Side-chain replacements in a nanobody against Arabidopsis CPL3

A leucine ringed by nanobody side chains marks the site studied here on RNA polymerase II C-terminal domain phosphatase-like 3 (CPL3) of Arabidopsis thaliana.

Target sequence: FASQKLSLVLDIDHTLLNSAKFNEVESRHEEILRKKEEQDREKPYRHLFRFLHMGMWTKLRPGIWNFLEKASKLYELHLYTMGNKLYATEMAKLLDPKGVLFNGRVISKGDDGDPLDGDERVPKSKDLEGVMGMESSVVIIDDSVRVWPQHKMNLIAVERYLYFPCSRRQFGLLGPSLLEL

Starting nanobody: EVQLVESGGGLVQPGGSLTLSCAASGFTFSDYWLAWYRQAPGKKRELVAGIYSGGSTVYMDSVKGRFTISRDNAKNSVYLQMNSLRAEDTAVYYCARVEYSYGEGFTDYWGQGTLVTVSS

Folding the sequences together gives this model.
């Protein structure tokens, strides 16, 4: 009878990691980031990445590697982003370099739009369509409550992970970011 | 005022080649990721190929080795070279811009599409 796992649906941005484009990072902070990235390379599991091919920095939330390892034993893991397939694919590769956690269970909403209707070019919400399994057996971890209008009983809302100063400004927050501390 | 204008579609025999072009305007082209999508009749739109701002490329499995995406930032243009075309490649092909804002990369603008028909 122990043949079926619950599904765990994980948001990416501000839930598992925080990213910033190169042109959104001030020179003084880039110098700090480069030093931190060099130190981070010496650790068994990295948390700070400089992606030249995508033009961005990505910082993983502390504890993510242990969390993903343990969660994968208890849940069937899904990634679910409002981003498109290009972004989702790169983040899935980052989070699952051996390809053993998600097994193609990556949902991207940012490709959904009307090519002929600029006003409806992106979706505004997520739903459990495309997540395999019974809806009552799905757990959702996301920093944004507003994108889940229909599945609030399934949602565990987490505090936004905002490492970069530009990310704090995007959400209208004052004071130093985690990078600046 | 963002515009993406595709060209180069047409009728081609199986095994043939086409080059699709997309001229972009109204934004700082070099800052964005670009993609080609396609939609066959009665099917969902699907990503075909993508190219990041840094020039690295991604392809769907069925076109890998046959299609090549490239960009020319000086001409604000993105291209899709399609070789060894098959009947299942018949679709409307769309050029698309990918916006990235603080951890969300999503496709926010699309071209009008150009029809590619592969038929003997």
């Amino acid at each position: 009878f122990a043949s079926q796992k619950l599904s765990l649906v994980l948001d990416i941005d501000h839930t598992l990691l925080n990213s910033a484009k190169f042109n959104e990072v001030e020179s003084r902070h880039e110098e700090i980031l480069r030093k931190k990235e060099e130190q981070d390379r010496e650790k068994p599991y990295r948390h700070l990445f400089r992606f030249l091919h995508m033009g961005m920095w990505t910082k993983l939330r502390p504890g993510i590697w242990n969390f993903l390892e343990k969660a994968s034993k208890l849940y069937e893991l899904h990634l679910y982003t409002m981003g498109n397939k290009l972004y989702a694919t790169e983040m899935a590769k980052l989070l699952d370099p051996k390809g053993v956690l998600f097994n193609g269970r990556v949902i991207s909403k940012g490709d959904d739009g009307d090519p002929l209707d600029g006003d409806e070019r992106v979706p505004k919400s997520k739903d459990l369509e495309g997540v395999m399994g019974m809806e009552s057996s799905v757990v959702i971890i996301d920093d944004s409550v507003r994108v889940w209008p229909q599945h609030k009983m399934n949602l565990i809302a987490v505090e936004r992970y905002l490492y970069f100063p530009c990310s704090r400004r995007q959400f209208g927050l004052l004071g130093p970011s985690l990078l600046e501390l | 005022e963002v515009q993406l204008v595709e060209s180069g579609g047409g009728l081609v025999q199986p095994g043939g080649s086409l080059t699709l072009s997309c001229a972009a305007s109204g934004f700082t082209f070099s800052d964005y990721w670009l993609a080609w999508y396609r939609q066959a009749p009665g099917k969902k739109r699907e990503l075909v190929a993508g190219i990041y701002s840094g020039g690295s490329t991604v392809y769907m499995d069925s076109v890998k080795g046959r299609f090549t995406i490239s960009r020319d930032n000086a001409k604000n243009s993105v291209y899709l070279q399609m070789n060894s075309l098959r009947a299942e490649d018949t679709a409307v092909y769309y050029c698309a811009r990918v916006e990235y804002s603080y951890g969300e990369g999503f496709t926010d603008y699309w071209g009008q599409g150009t029809l590619v028909t592969v038929s003997s």

Every structure and every change in binding below is predicted, not measured. Residues are numbered sequentially along each chain, not by an antibody scheme.

That leucine, target Leu86, meets binder Trp33 in CDR1, Tyr52 and Val58 in CDR2, and framework Leu47. CDR3 reaches across target Lys21, Asn84 and Tyr87. Each step makes replacements in the parent, the best binder design so far.

What follows from Gly54Tyr and Tyr100Ser? The result is a better predicted binder and becomes the parent. Binder position 54 trades a backbone hydrogen bond with target His53 for packing against target Gly55. Serine gives up most of the old ring's contact with target Ser19, Lys21, Met56 and Tyr87, so the contacts do not readily explain the gain.

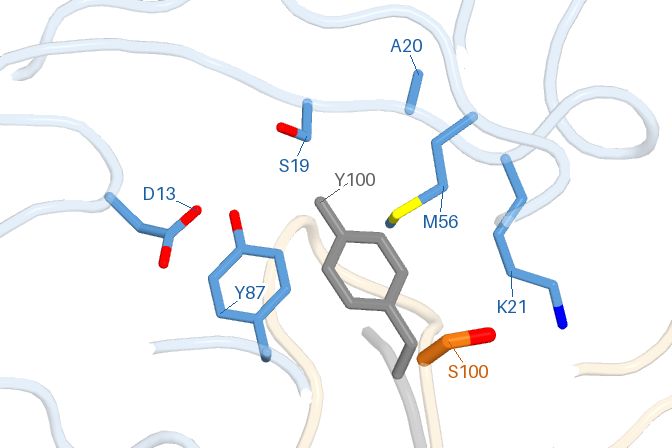
Tyr100Ser near target Lys21, Met56 and Tyr87, with the old side chain gray, the new one orange and target residues blue. Throughout, dashed lines are the polar contacts of just the one model drawn; the discussion ignores those that don't recur across predictions.

How do Tyr54Gly, Val98Ile and Gly105Ser fare? Predicted binding is about level, and the parent stays. The longer isoleucine rests against target Asn84 and Leu86, and the serine adds contact with target Tyr87. Binder Gly103 and Thr107 lose hydrogen bonds, however, which may offset the added packing.

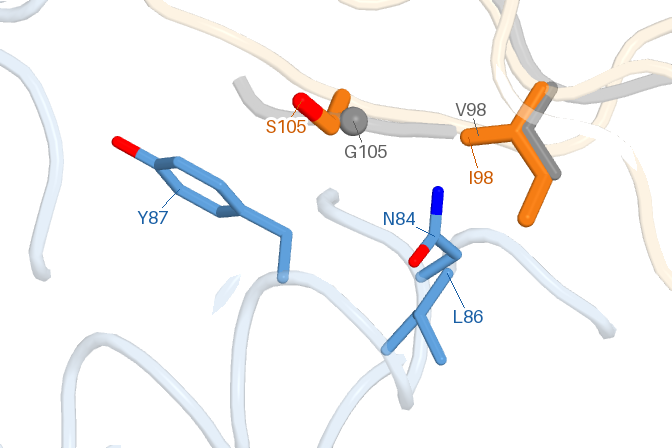
Gly105Ser and Val98Ile beside target Asn84, Leu86 and Tyr87.

What about Gly103Ile, Glu104Asn and Tyr109Trp? They are expected to hurt greatly and are dropped. In the parent, binder Gly103 and Glu104 lie against target Tyr87, and binder Tyr109 hydrogen-bonds to target Arg121. The variant cannot be placed reliably. A branched residue may not fit where glycine sits, but no single replacement can be blamed.

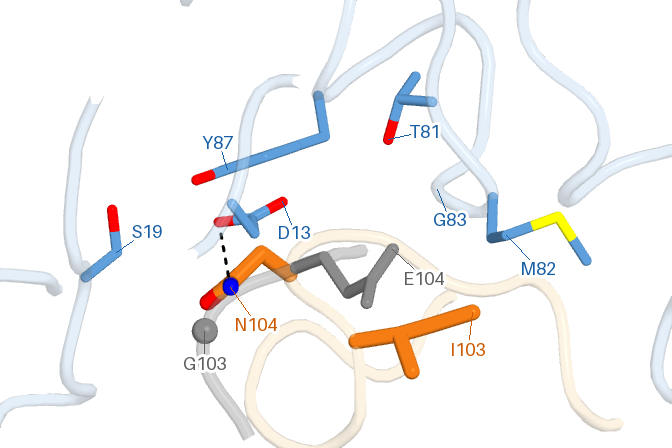
Glu104Asn and Gly103Ile near target Asp13, Gly83 and Tyr87.

Where do Tyr54Gly, Val58Tyr and Ser101Asn lead? They give a better predicted binder, the new parent. The restored glycine regains its backbone bond with target His53. Tyrosine reaches farther than valine, covering target Thr89 as well as Leu86, and the asparagine hydrogen-bonds to target Lys21, which serine only grazes. Any of these could contribute.

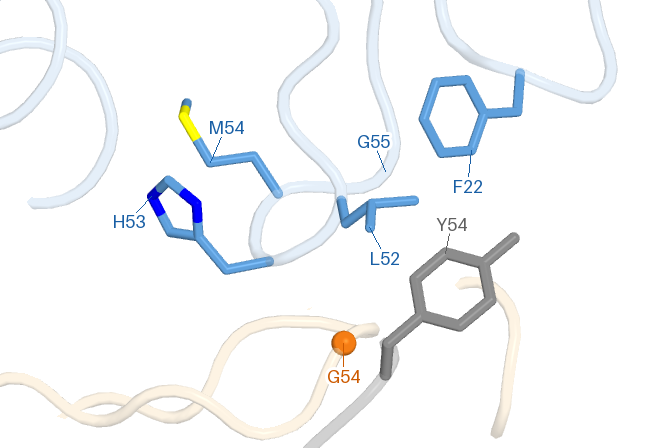
Tyr54Gly beside target His53, Met54 and Gly55.

What is the effect of Asp31Glu with Thr107Trp? The pair is expected to hurt and is not kept. Glutamate gains a hydrogen bond to target Asn23, but tryptophan loses threonine's bond to target Asn84 and only brushes target Arg121. The nanobody shifts, perhaps to accommodate the bulky ring.

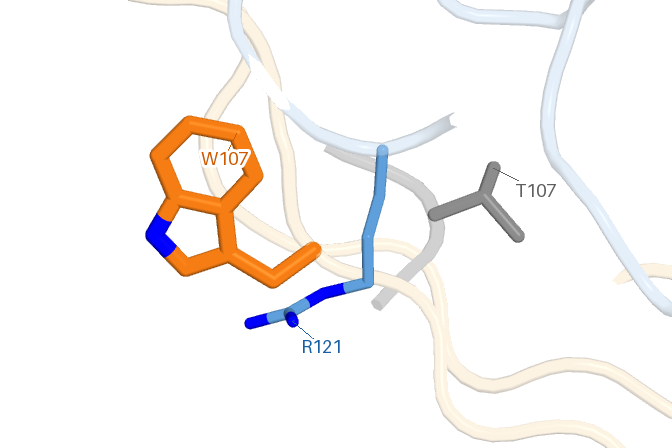
Thr107Trp near target Arg121, with the old binder laid onto the new pose.

How does the design respond to Ser53Thr, Asn101Ser and Phe106Tyr? It is a better predicted binder and takes over as parent. Threonine keeps the hydrogen bond to the backbone of target Met54, while binder position 101 loses its bond to target Lys21. The new tyrosine stays on target Val122 but leaves target Met82 and Gly83. These contacts leave the improvement unexplained.

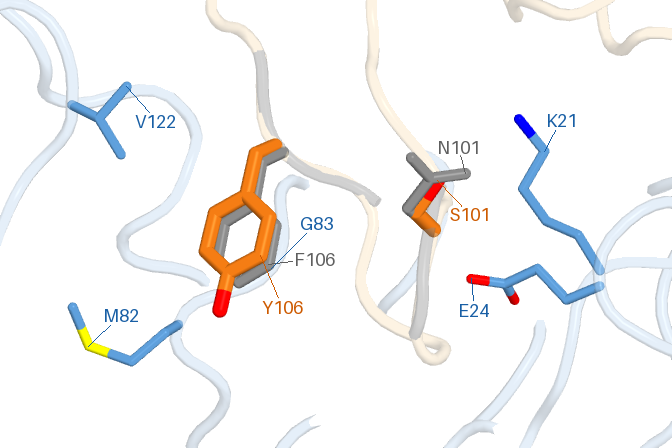
Phe106Tyr and Asn101Ser with target Lys21, Glu24, Met82 and Val122.

What happens with Trp33Leu and Tyr58His? This is a far poorer predicted binder, so the parent stands. Binder Trp33 normally spans target Met54, Met56, Leu86 and Tyr87 and hydrogen-bonds to the Met54 backbone, while binder Tyr58 covers target Leu86 and Thr89. No dependable binding position emerges for the variant, plausibly because the smaller side chains cover this largely nonpolar patch poorly.

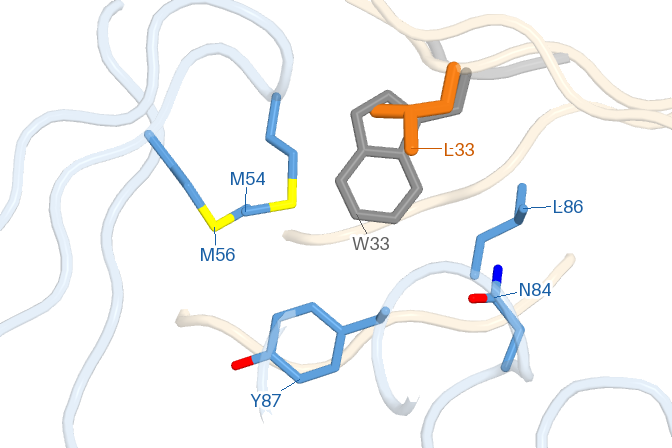
Trp33Leu among target Met54, Met56, Leu86 and Tyr87.

What do Trp33Tyr, Tyr52Trp and Glu99Trp do? They are expected to hurt greatly and are discarded. Binder Tyr33 keeps the bond to target Met54 but no longer covers target Met56 or Tyr87. Binder Trp52 lacks the old bond to the backbone of target Leu86, and binder Trp99 swaps a salt bridge with target Lys21 for simple packing. Aromatic character alone seems insufficient.

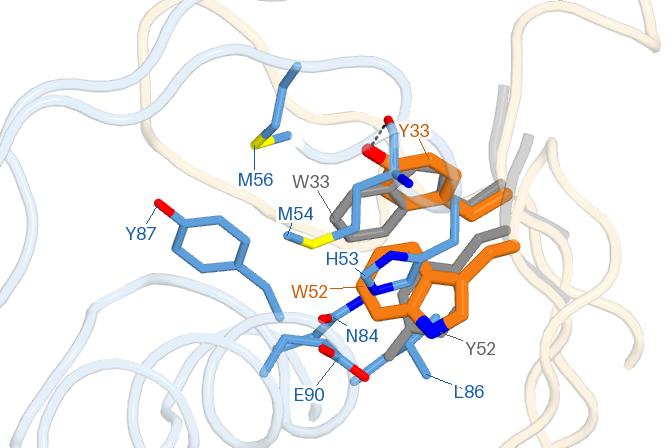
Tyr52Trp and Trp33Tyr with target Met54, Leu86, Tyr87 and Glu90.

How do Asp31Glu and Thr53Ser compare with the parent? Predicted binding is essentially unchanged, and neither is kept. The longer acid again reaches target Asn23, and serine bonds to the backbone of target Met54 just as threonine does. Both replacements preserve the side chain's chemistry, which may explain the tie.

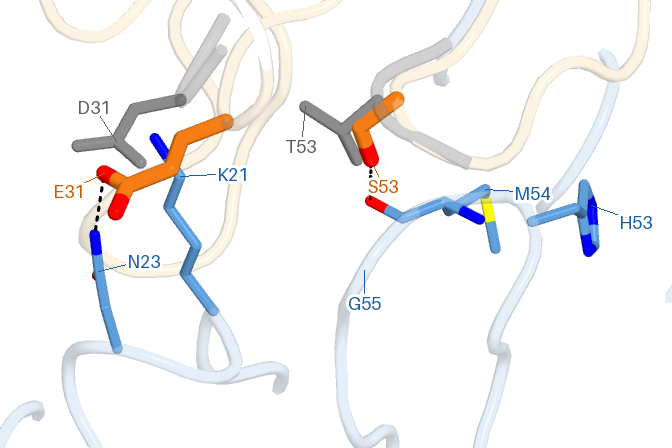
Thr53Ser and Asp31Glu near target Lys21, Asn23 and Met54.

What comes of Ser56Asp, Met60Asp and Tyr102Phe? They are expected to help slightly and are carried forward. Binder position 56 still rests on target His53. Phenylalanine retains tyrosine's contacts with target Glu24 and Gln170, so these do not need the hydroxyl. Binder Asp60 just reaches target Lys85, possibly adding a weak charge attraction.

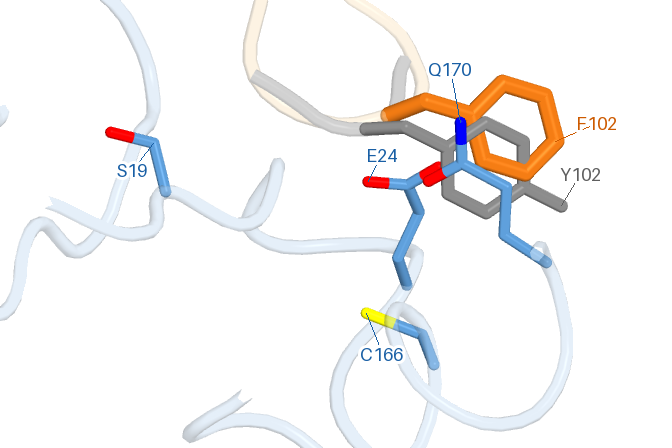
Tyr102Phe beside target Glu24, Cys166 and Gln170.

What if Tyr52Leu is paired with Tyr58Trp? The variant is a poorer predicted binder and is set aside. Leucine loses tyrosine's packing against target Met54 and Leu86, along with its hydrogen bonds to target Glu90 and the Leu86 backbone. Tryptophan keeps its position's contacts and adds target Lys85, making the leucine the likelier cause.

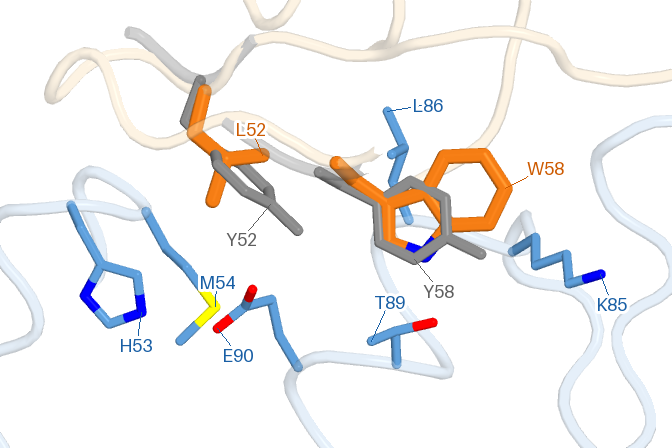
Tyr52Leu and Tyr58Trp with target Met54, Lys85, Leu86 and Glu90.

How do Trp33Ile and Asp56Ser turn out? They make a much poorer predicted binder, and the parent remains. Isoleucine holds on to target Leu86 alone and has no ring nitrogen to bond to target Met54. Serine only skims target His53. Binder Tyr52 also loses contacts, suggesting that the tryptophan helps seat its neighbor.

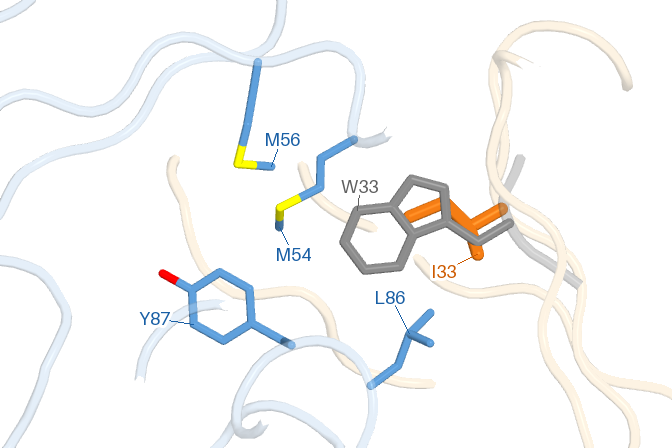
Trp33Ile facing target Met54, Met56, Leu86 and Tyr87.

What do Ser100Thr and Phe102Tyr bring? The design is a slightly better predicted binder and becomes the parent. Threonine, with its extra methyl group, settles against target Met56, which serine scarcely reaches. Contacts at binder position 102 do not change, so the threonine is a plausible but unproven source of the gain.

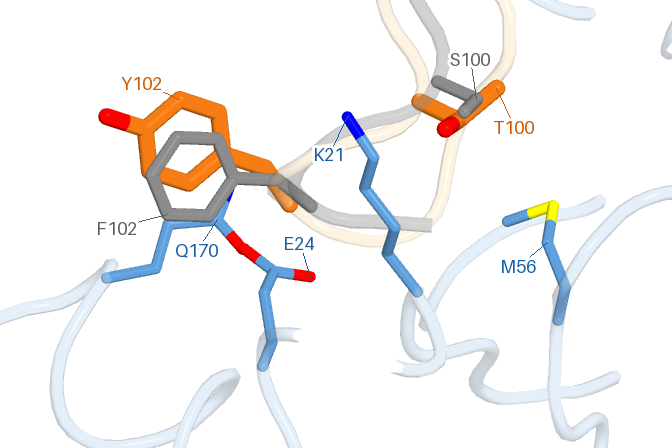
Phe102Tyr and Ser100Thr near target Lys21, Glu24, Met56 and Gln170.

What is the outcome of Tyr52Phe, Val98Leu, Ser101Glu, Thr107Leu and Asp108Lys? Together they are expected to hurt, and none is kept. Phenylalanine preserves the ring's packing but cannot hydrogen-bond to target Leu86 or Glu90. Binder Leu107 loses the bonds to target Asn84 and Gly110, and binder Glu101 brings negative charge near target Asp13. The nanobody also shifts, further blurring the cause.

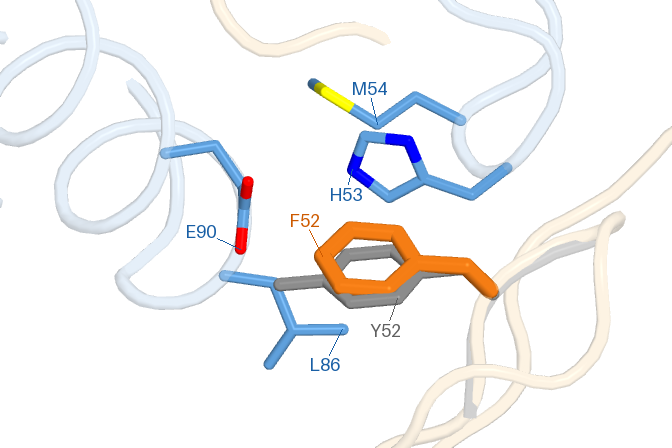
Tyr52Phe among target His53, Met54, Leu86 and Glu90.

How does a step combining Trp33Val, Gly54Ser, Tyr102Gln, Gly103Gln and Glu104Trp fare? It yields a far poorer predicted binder and is dropped. Valine hardly reaches target Leu86, and binder Tyr52 comes away from target Met54 and Leu86. New CDR3 contacts with target His14, Ser19 and Gln170 apparently cannot compensate, and the loop replacements may carry costs of their own.

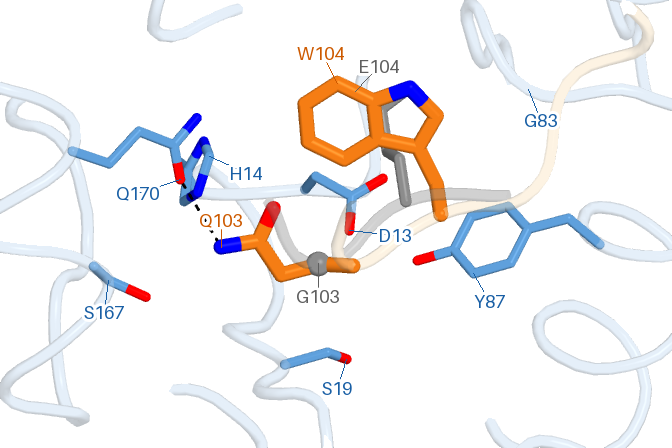
Glu104Trp and Gly103Gln near target Asp13, His14, Tyr87 and Gln170.

What results from Thr53Tyr, Gly54Ser and Asp56Ser? Predicted binding is much the same, leaving the parent in place. Tyrosine gives up threonine's bond to target Met54 but forms a backbone bond with target His53, which both serines also touch. This part of CDR2 appears adaptable.

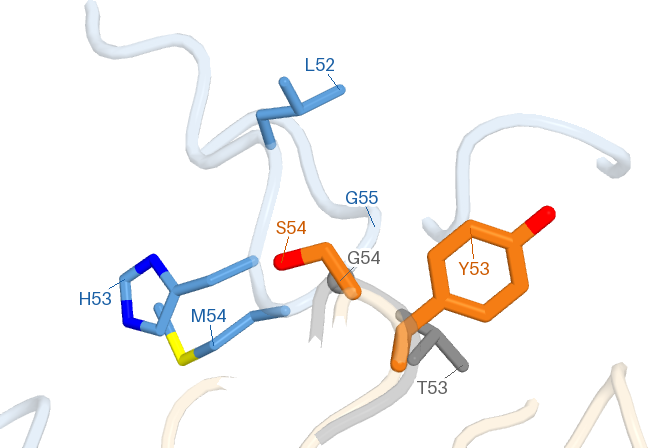
Thr53Tyr and Gly54Ser beside target His53, Met54 and Gly55.

And Thr53Ser, Asp56Ser and Tyr109Val? They make no clear difference to predicted binding and are not adopted. The serines maintain the contacts with target Met54 and His53. Neither tyrosine nor valine at binder position 109 touches the target consistently here, so there is probably little to lose.

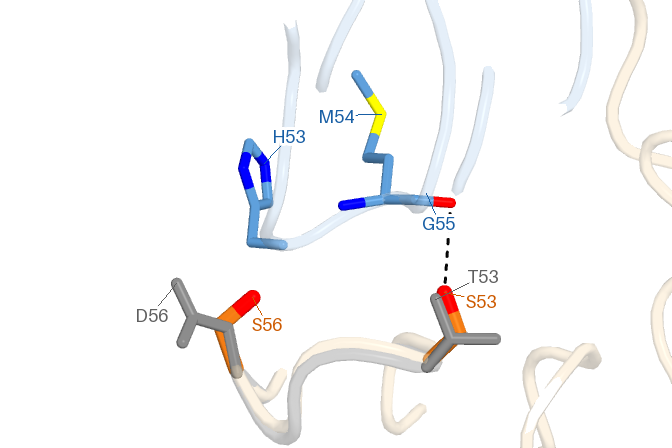
Thr53Ser and Asp56Ser near target His53, Met54 and Gly55.

Where do Thr53Ser, Asp56Ser, Tyr58Trp, Val98Thr and Tyr102Phe take the design? They are expected to help slightly and are kept. Tryptophan extends over target Lys85 while still covering target Leu86 and Thr89. Threonine, close to valine in shape, adds a hydrogen bond to target Asn84. The other replacements preserve their contacts, so these two are reasonable candidates, though neither is tested alone.

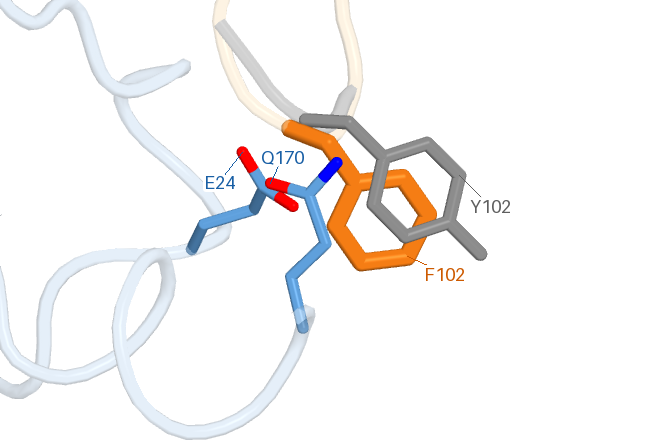
Tyr102Phe with target Glu24 and Gln170.

This design is the best overall, a far better predicted binder than the start, with a confidently modelled interface. Its net replacements are Val58Trp, Met60Asp, Val98Thr, Tyr100Thr, Tyr102Phe and Phe106Tyr.

Final nanobody: EVQLVESGGGLVQPGGSLTLSCAASGFTFSDYWLAWYRQAPGKKRELVAGIYSGGSTWYDDSVKGRFTISRDNAKNSVYLQMNSLRAEDTAVYYCARTETSFGEGYTDYWGQGTLVTVSS

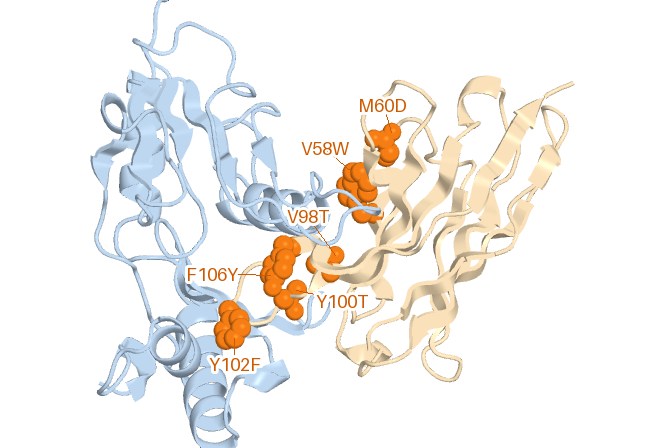
The final complex, with the target pale blue, the binder pale orange and side chains that differ from the start as orange spheres.

The predictions favor a binder that covers the patch around target Met54 and Leu86 with rings that also form hydrogen bonds: tryptophan at binder position 33 and tyrosine at 52. Every step replacing either is expected to hurt, though each includes other replacements. Tyrosine or tryptophan at binder position 58 extends the cover to target Thr89, while binder positions 53, 54 and 56 tolerate variety.

In CDR3, the favored design has small polar threonines at 98 and 107 bonding to target Asn84, another at 100 against target Met56, and Glu99 paired with target Lys21. Binder position 102 accepts phenylalanine or tyrosine. Binder Gly103 and Glu104 appear worth keeping, despite the nearby charge of target Asp13. Framework Tyr37, Arg45 and Trp110 hold the target loop around Asp111 and Pro115, but are never varied.

The predictions argue against shrinking binder position 33, removing the hydroxyl at 52, or putting bulky side chains at 99, 103 or 107.